# Fitting a nanobody to a surface of helix, strand and loop

How can one binder cover greasy side chains without stranding the charges and backbone groups beside them? That is the problem posed by this site on a Drosophila carboxypeptidase activation peptide domain-containing protein, where leucine, isoleucine and tyrosine lie near lysine and glutamate. Every structure and outcome here comes from computation, with nothing measured at the bench.

Target sequence: MRFVFVIILLTVQYTASIPNGFQKPTRYDNFPVYKVYITNPEQRNIINSLLNNTNMYNLWHNGQREMHIMVNPKELQNFKRIVKQEGWLIELLIPNVQAYVVV

Starting nanobody: QVQLQESGGGLVQAGGSLRLSCAASGRTDSLYTMGWFRQAPGKEREFVAAIKLSGGTTNYADSVKGRFTISRDNAKNTVYLQMNSLKPEDTAVYYCAALEWLSRVGVQLYWGQGTQVTVSS

In silico complex, binder last:
């Protein structure tokens, strides 16, 4: 619920909200949000290094056992490479953030 | 679609050993990582161990390092968790997990049904 506050409103209002004064100062077309299971401190250090690139990575939740990270689609190939190389366990929470912020 | 079947759980005395197995079946070609989580009553599910299916790199939670060993058998699509020097604190339901990368954005984390491990003092 924390990171999905906007998302809940969007799914019901997908067609009704757009024509009537909707404002989208920032677009998130095809931006996924992933849950990353935190396994050790070295992994968290890598994630924090990625988050320094705020054009590519945005933190949505910072927990002891999991982090939720929005990834710019331009960065997805590199993110996938890192996940595979490091052996991280992840889940897809939101496939496309823009679909959930449109009201 | 991937199915995971755990086995090897049971009751064991402290200081004893158990070996858990997780067999993956279905379309396993796209699996990259398999691992184990556990959940004790009233606690959050926690990471135990993971192994990359290419190269075999392993990772362990600090609480199990030196006591647990994750391994795999390429021919059987099976991962094992060898649990030695078991403690009452290791009592939990142990879940197998496997990660598949489906598409540019799509991932699927598969979970087994869990196997109970009970360590008595």
């Amino acid at each position: 619920m924390r990171f999905v506050f906007v998302i809940i409103l969007l799914t019901v209002q997908y067609t009704a909200s757009i024509p009537n004064g909707f404002q989208k100062p920032t677009r998130y077309d095809n931006f996924p949000v992933y849950k990353v299971y935190i396994t050790n401190p070295e992994q968290r250090n890598i994630i924090n290094s990625l988050l320094n690139n705020t054009n590519m990575y945005n933190l949505w939740h910072n927990g002891q056992r999991e982090m939720h990270i929005m990834v710019n689609p331009k960065e997805l190939q590199n993110f996938k490479r890192i996940v595979k190389q490091e052996g991280w366990l992840i889940e897809l929470l939101i496939p496309n953030v823009q679909a959930y912020v449109v009201v | 679609q991937v199915q995971l079947q755990e086995s090897g759980g049971g009751l064991v005395q402290a200081g004893g050993s158990l070996r858990l197995s997780c067999a993956a079946s279905g379309r396993t070609d796209s699996l990259y990582t398999m691992g184990w989580f556990r959940q004790a009553p009233g606690k959050e599910r926690e990471f135990v161990a993971a192994i990359k299916l290419s190269g075999g790199t392993t990772n362990y939670a600090d609480s199990v390092k030196g006591r647990f060993t994750i391994s795999r058998d390429n021919a059987k699509n099976t991962v094992y968790l060898q649990m030695n020097s078991l403690k009452p604190e290791d009592t939990a339901v142990y879940y197998c997990a496997a990660l598949e990368w489906l598409s540019r954005v799509g991932v699927q984390l598969y979970w087994g049904q869990g196997t109970q491990v009970t360590v008595s003092s």

Numbering is sequential along each chain, with no antibody scheme. The starting nanobody is the initial running best.

## A50L, W101F, S103Y and V107Y

What happens with A50L in CDR2 and W101F, S103Y and V107Y in CDR3? Predicted binding is far weaker. The binder's Trp101 covers target Lys80, Val83 and Ile90, whereas Phe101 keeps only Lys80. Tyr107 moves onto that patch, abandoning target Tyr34, while Leu50 meets target Thr39 and Tyr103 finds no lasting partner. The pose shifts and binder Asn59 loses its hydrogen bond to target Asn40, suggesting that the new shapes fit poorly together.

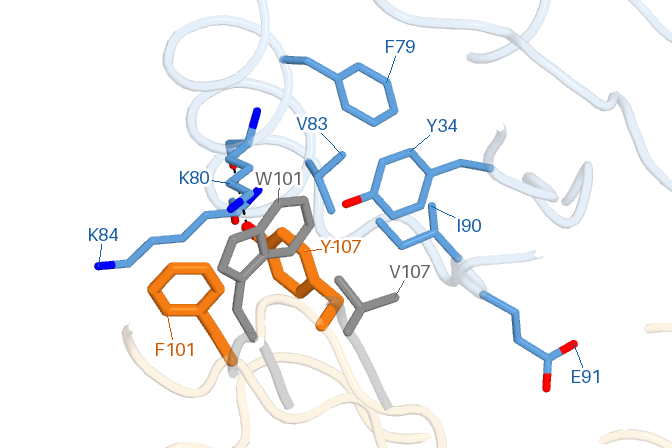
V107Y and W101F near target Lys80, Val83 and Ile90, with old side chains gray, new ones orange and target residues blue. Dashes in these pictures mark polar contacts in a single prediction; the description keeps to bonds found in a majority of the models.

## Y32D, S103G, V105F and V107S

Does Y32D in CDR1 help alongside S103G, V105F and V107S? The candidate ranks far lower, with no reliable pose. In the running best, Tyr32 hydrogen-bonds to target Lys84, Val105 touches target Pro32, and Val107 nestles against target Tyr34, Ile90 and Leu92. Serine there may sacrifice useful nonpolar contact, though no mutation is isolated.

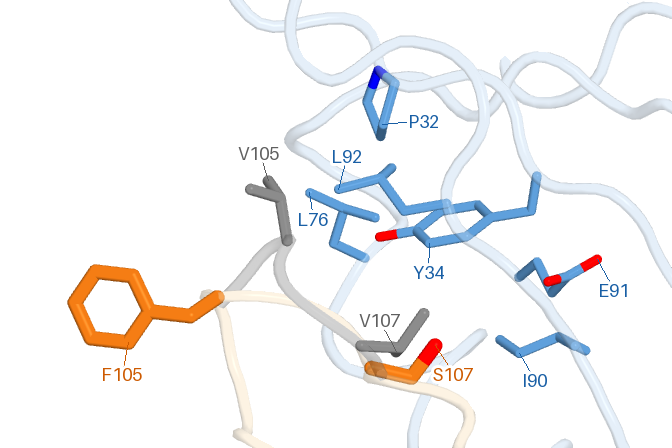
V105F and V107S, overlaid on the earlier pose near target Pro32, Tyr34 and Ile90.

## Y32D, K52L and G106I

And if Y32D comes with K52L and G106I? This candidate is predicted to bind much more weakly, and its placement is uncertain. The binder's Lys52 donates a hydrogen bond to the backbone of target Gln85, which a leucine side chain cannot do. Replacing Gly106, which grazes target Leu92, may also stiffen CDR3.

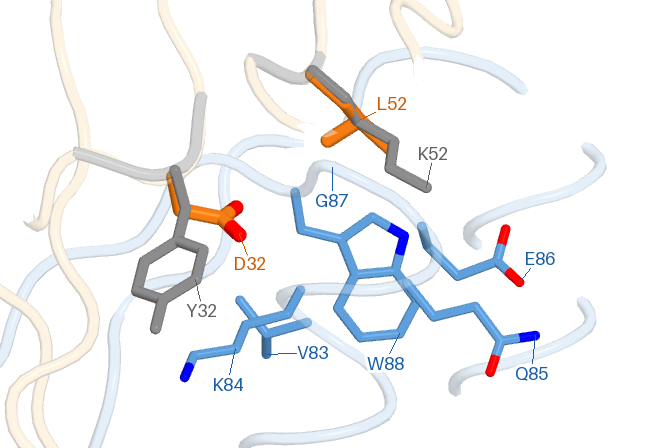
K52L and Y32D, overlaid on the earlier pose near target Lys84, Gln85 and Gly87.

## Y32D, T33Y and L109W

How does Y32D fare with T33Y and L109W? It ranks far lower, without a dependable pose. Binder Thr33 lies against target Gly87 and Leu89, and binder Leu109 against target Tyr37 and Glu91, so large rings may crowd both spots. Aspartate at binder position 32 remains untested alone.

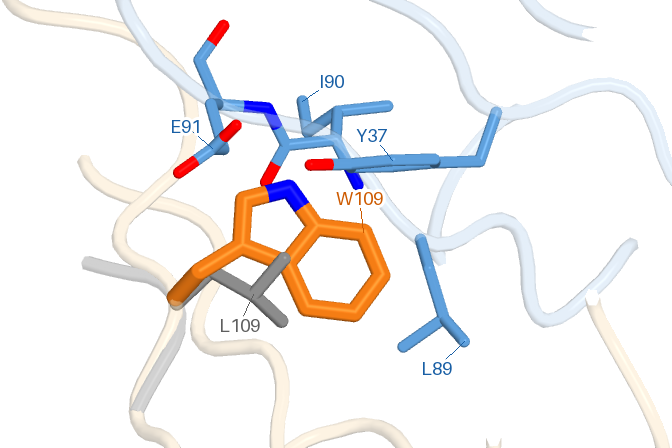
L109W, overlaid on the earlier pose near target Tyr37 and Glu91.

## R104I

What does R104I do by itself in CDR3? Predicted binding is stronger, and the candidate becomes the running best. Binder Arg104 rests on target Leu76, while Ile104 rests on target Gln77. That exchange explains little, but removing a positive charge near target Lys80 plausibly helps.

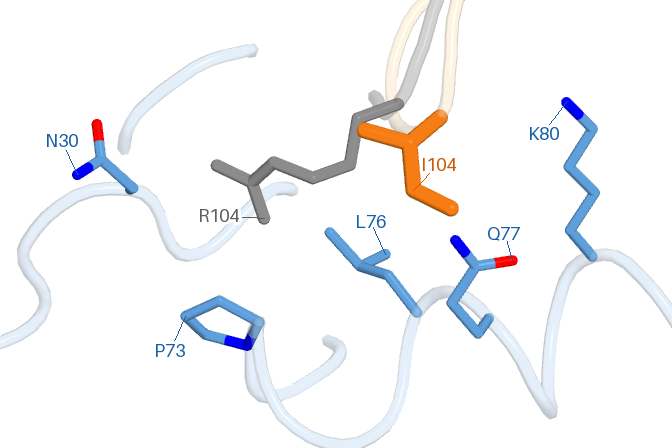
R104I near target Leu76, Gln77 and Lys80.

## I104D, V105S and G106T

Where do I104D, V105S and G106T lead? The candidate ranks higher, and all three are carried forward. In place of isoleucine's simple packing, Asp104 hydrogen-bonds to target Gln77 and forms a salt bridge with target Lys80. Ser105 gives up valine's packing but keeps the backbone hydrogen bond to target Tyr34, and Thr106 settles against target Leu92. The progression from arginine through isoleucine to aspartate suggests that charge matters here, although the gain belongs to the trio.

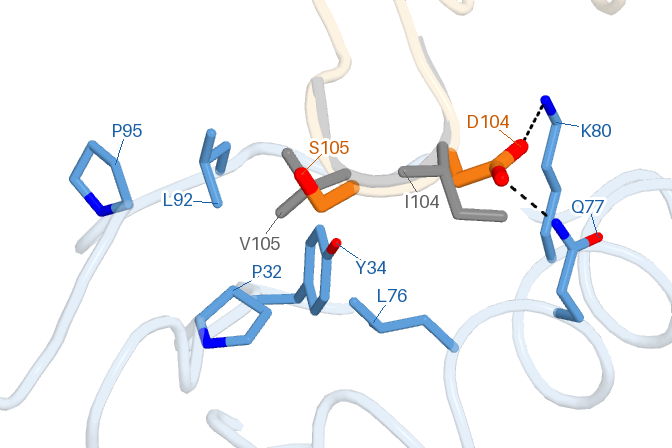
V105S and I104D near target Tyr34, Gln77 and Lys80.

## S30G, Y32Q, V107F and Q108K

What about S30G and Y32Q in CDR1, with V107F and Q108K in CDR3? This candidate is predicted to bind more tightly and takes over as the running best. Gln32 trades tyrosine's packing on target Lys84 for a hydrogen bond to its backbone. Phe107 keeps target Tyr34 and Ile90 and exchanges Glu91 and Leu92 for Lys80, whose long hydrocarbon stem can suit a ring. Binder positions 30 and 108 make no stable contact before or after.

Nearby, binder Thr33 gains a hydrogen bond to the backbone of target Gly87, and binder Lys52 switches to the backbone of target Glu86. Credit cannot be divided among the mutations.

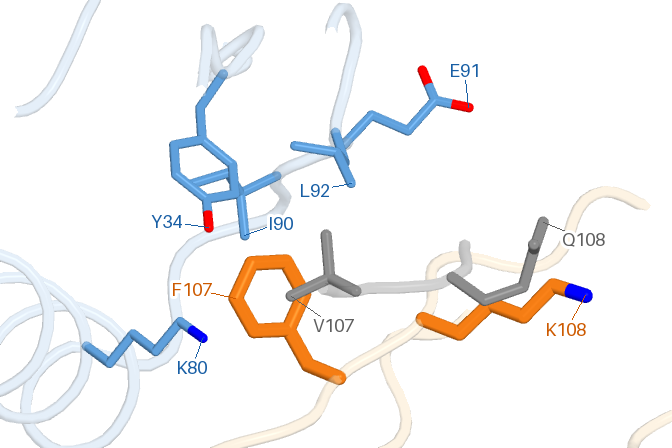
V107F and Q108K near target Tyr34, Lys80 and Ile90.

## Q32Y, T33F, S105E and F107L

Can the binder take Q32Y, T33F, S105E and F107L together? Predicted binding is far weaker, and no trustworthy pose emerges. Binder Gln32, Thr33 and Ser105, the last now bonded through its backbone to target Lys80, all change along with the Phe107 ring. Disturbing so many contacts may be too much.

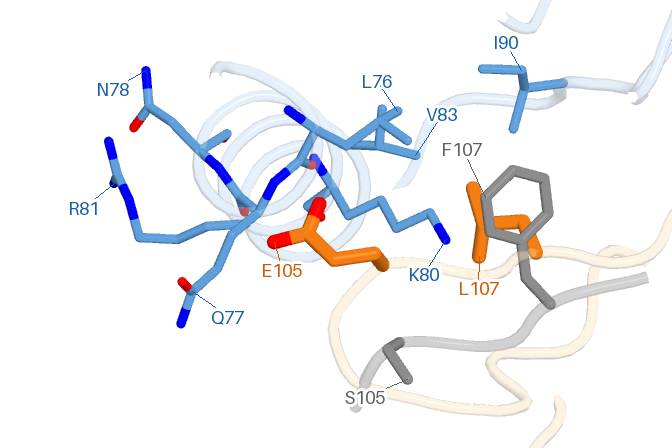
F107L and S105E, overlaid on the earlier pose near target Lys80 and Ile90.

## Q32N

Does shortening a side chain through Q32N matter? The candidate ranks about level, so Gln32 stays. Asn32 makes the same hydrogen bond to the backbone of target Lys84, suggesting that either amide can reach.

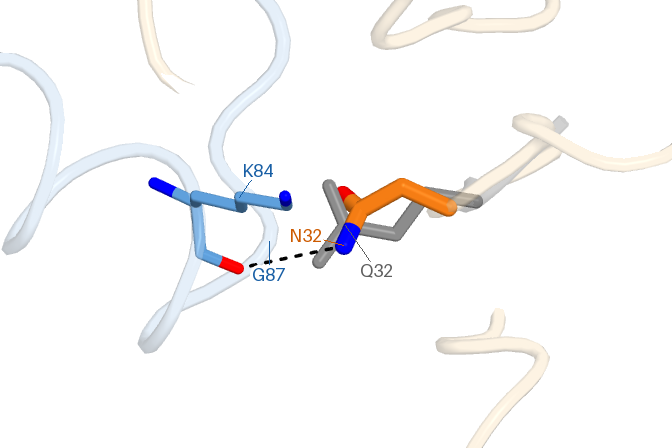
Q32N beside target Lys84 and Gly87.

## T33A, K52R, N59M and L109F

What follows from T33A, K52R, N59M and L109F? The candidate ranks far lower and cannot be placed with confidence. Alanine removes binder Thr33's hydroxyl, and methionine removes the Asn59 amide that faces target Asn40. Arg52 and Phe109 add bulk where the old residues meet target Glu86 and Tyr37, respectively. Any of these could contribute.

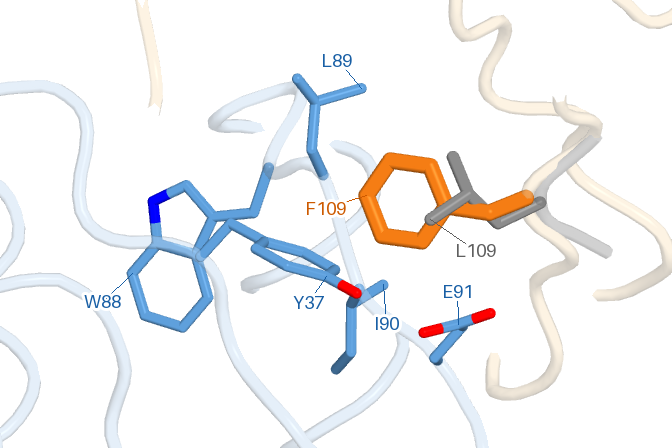
L109F, overlaid on the earlier pose near target Tyr37, Ile90 and Glu91.

## T33L

How does T33L do alone? It is predicted to bind much more weakly, with no convincing pose. Binder Thr33 both hydrogen-bonds to target Gly87 and touches target Leu89. Its combination of small size and polarity seems hard to replace, consistent with the other substitutions tried here.

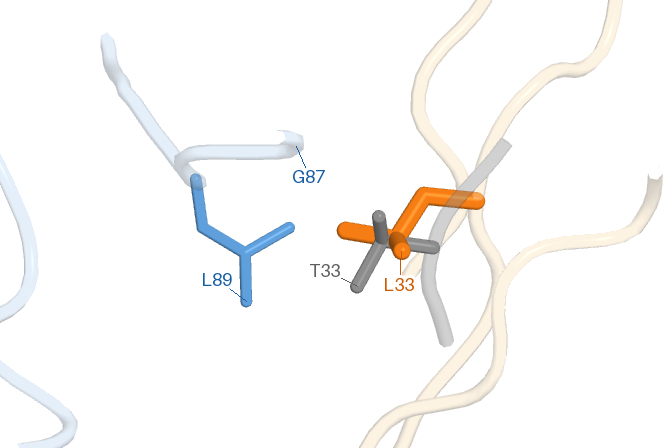
T33L beside target Gly87 and Leu89.

## F107S

What is the effect of F107S alone? Predicted binding is much weaker. Where the phenylalanine presses against target Tyr34, Lys80 and Ile90, Ser107 merely brushes the surface. Binder Gln32 and Thr33 also lose their hydrogen bonds to the target backbone, so filling this spot probably steadies CDR1 too.

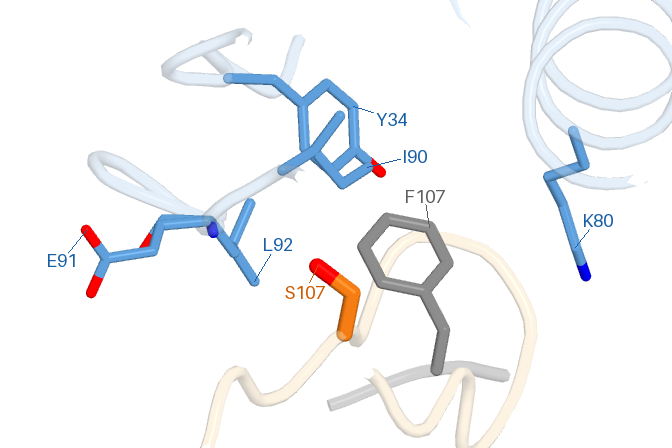
F107S near target Tyr34, Lys80 and Ile90.

## T33K, L99N and S103M

Do T33K, L99N and S103M improve matters? The candidate ranks far lower. Lys33 retains a hydrogen bond to target Gly87 but loses target Leu89, which Asn99 now touches more closely than leucine did. Met103 has no consistent partner. Binder Gln32 and Lys52 lose their hydrogen bonds, and binder Glu44 approaches the like-charged target Glu66, hinting at a wider misfit.

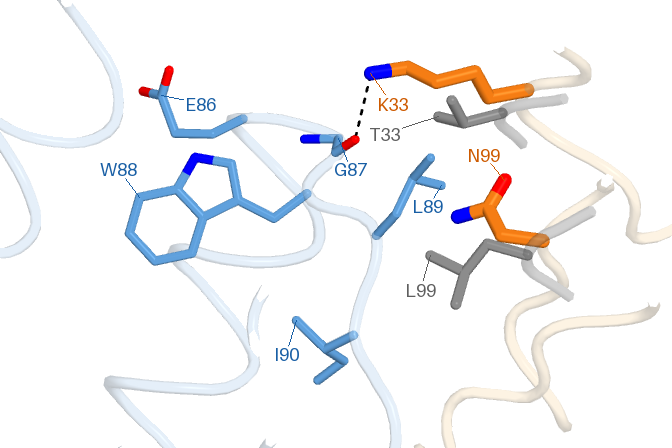
T33K and L99N near target Gly87, Leu89 and Ile90.

## L109D

What does L109D bring on its own? Predicted binding is far weaker, and the pose is unresolved. Binder Leu109 lies against target Tyr37, Ile90 and Glu91. Aspartate would put a negative charge beside nonpolar groups and another acid, a likely double penalty.

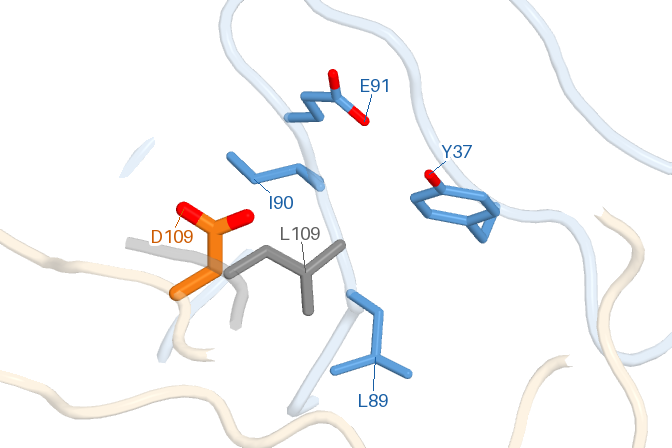
L109D near target Tyr37, Ile90 and Glu91.

## T33I, N59D, S103A and F107L

How do T33I, N59D, S103A and F107L combine? They rank far lower, yielding no credible pose. Isoleucine keeps binder Thr33's branching without its hydroxyl, Asp59 cannot donate a side-chain hydrogen bond to target Asn40, and Leu107 offers target Tyr34 no ring. Binder Ser103 only skims target Lys84, so its loss seems the least likely cause.

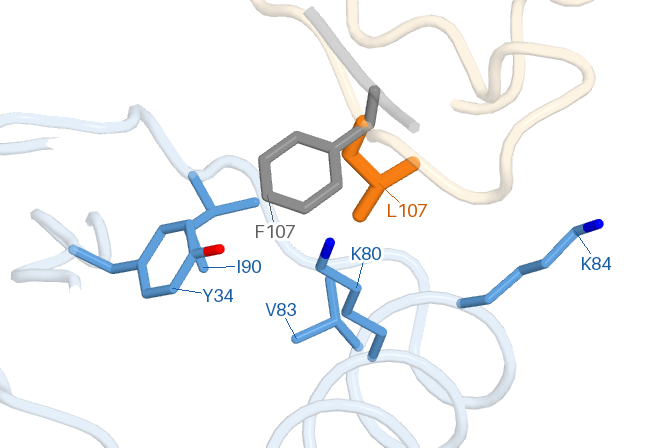
F107L, overlaid on the earlier pose near target Tyr34, Lys80 and Ile90.

## N59L, D104G, S105L and L109I

What comes of N59L, D104G, S105L and L109I? The candidate is predicted to bind far more weakly, with its position in doubt. Glycine cannot make binder Asp104's salt bridge, which in the running best goes to target Lys84, and Leu59 has no amide for target Asn40. Leu105 and Ile109 also reshape CDR3, so the cause stays open.

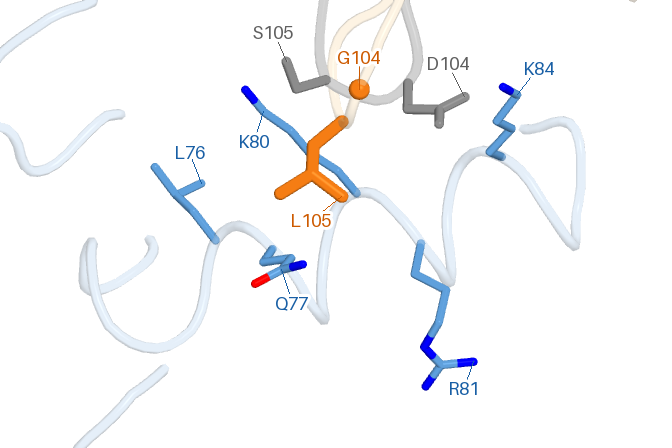
S105L and D104G, overlaid on the earlier pose near target Lys80 and Lys84.

## S103T

Does the extra methyl group of S103T register? Predicted binding is essentially unchanged, and serine stays. Binder Ser103 scarcely reaches target Lys84 and Thr103 has no persistent contact, so little seems at stake.

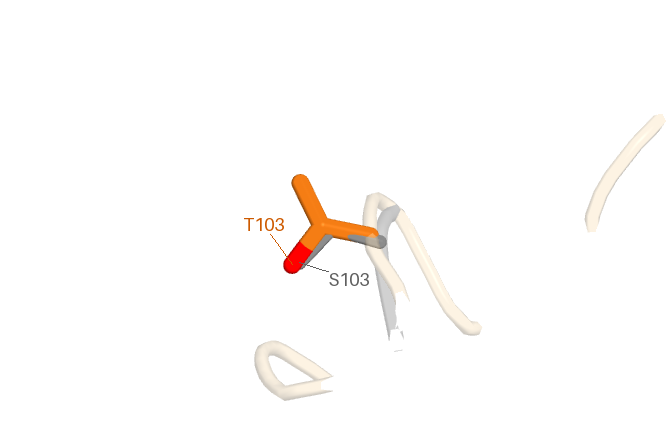
S103T, with no target residue near enough to draw.

## What this target wants

The overall best carries S30G, Y32Q, R104D, V105S, G106T, V107F and Q108K. It ranks far higher than the start, and its modelled interface is confident.

Its sequence: QVQLQESGGGLVQAGGSLRLSCAASGRTDGLQTMGWFRQAPGKEREFVAAIKLSGGTTNYADSVKGRFTISRDNAKNTVYLQMNSLKPEDTAVYYCAALEWLSDSTFKLYWGQGTQVTVSS

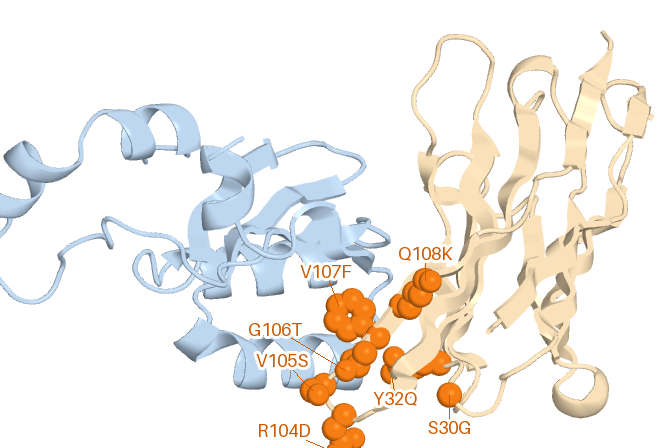
The whole final complex, with the target pale blue, the binder pale orange and side chains that differ from the start as orange spheres.

The predictions favor nonpolar packing by binder Phe107 against target Tyr34, Lys80 and Ile90, and by binder Leu109 against target Tyr37 and Ile90. Binder Trp101 covers the target helix at Lys80, Val83 and Lys84. The framework, never varied, adds Phe37 and Trp111 against target Tyr37, and Glu46 paired with target Arg65.

Around this packing, they favor polar partners: threonine at binder position 33 for the backbone of target Gly87, either amide at 32, and aspartate at 104 facing the helix's lysines. Binder Lys52 and Asn59 supply further hydrogen bonds, though neither is tested alone. The clearest things to avoid are leucine at 33, serine at 107 and aspartate at 109, each of which alone sharply weakens predicted binding.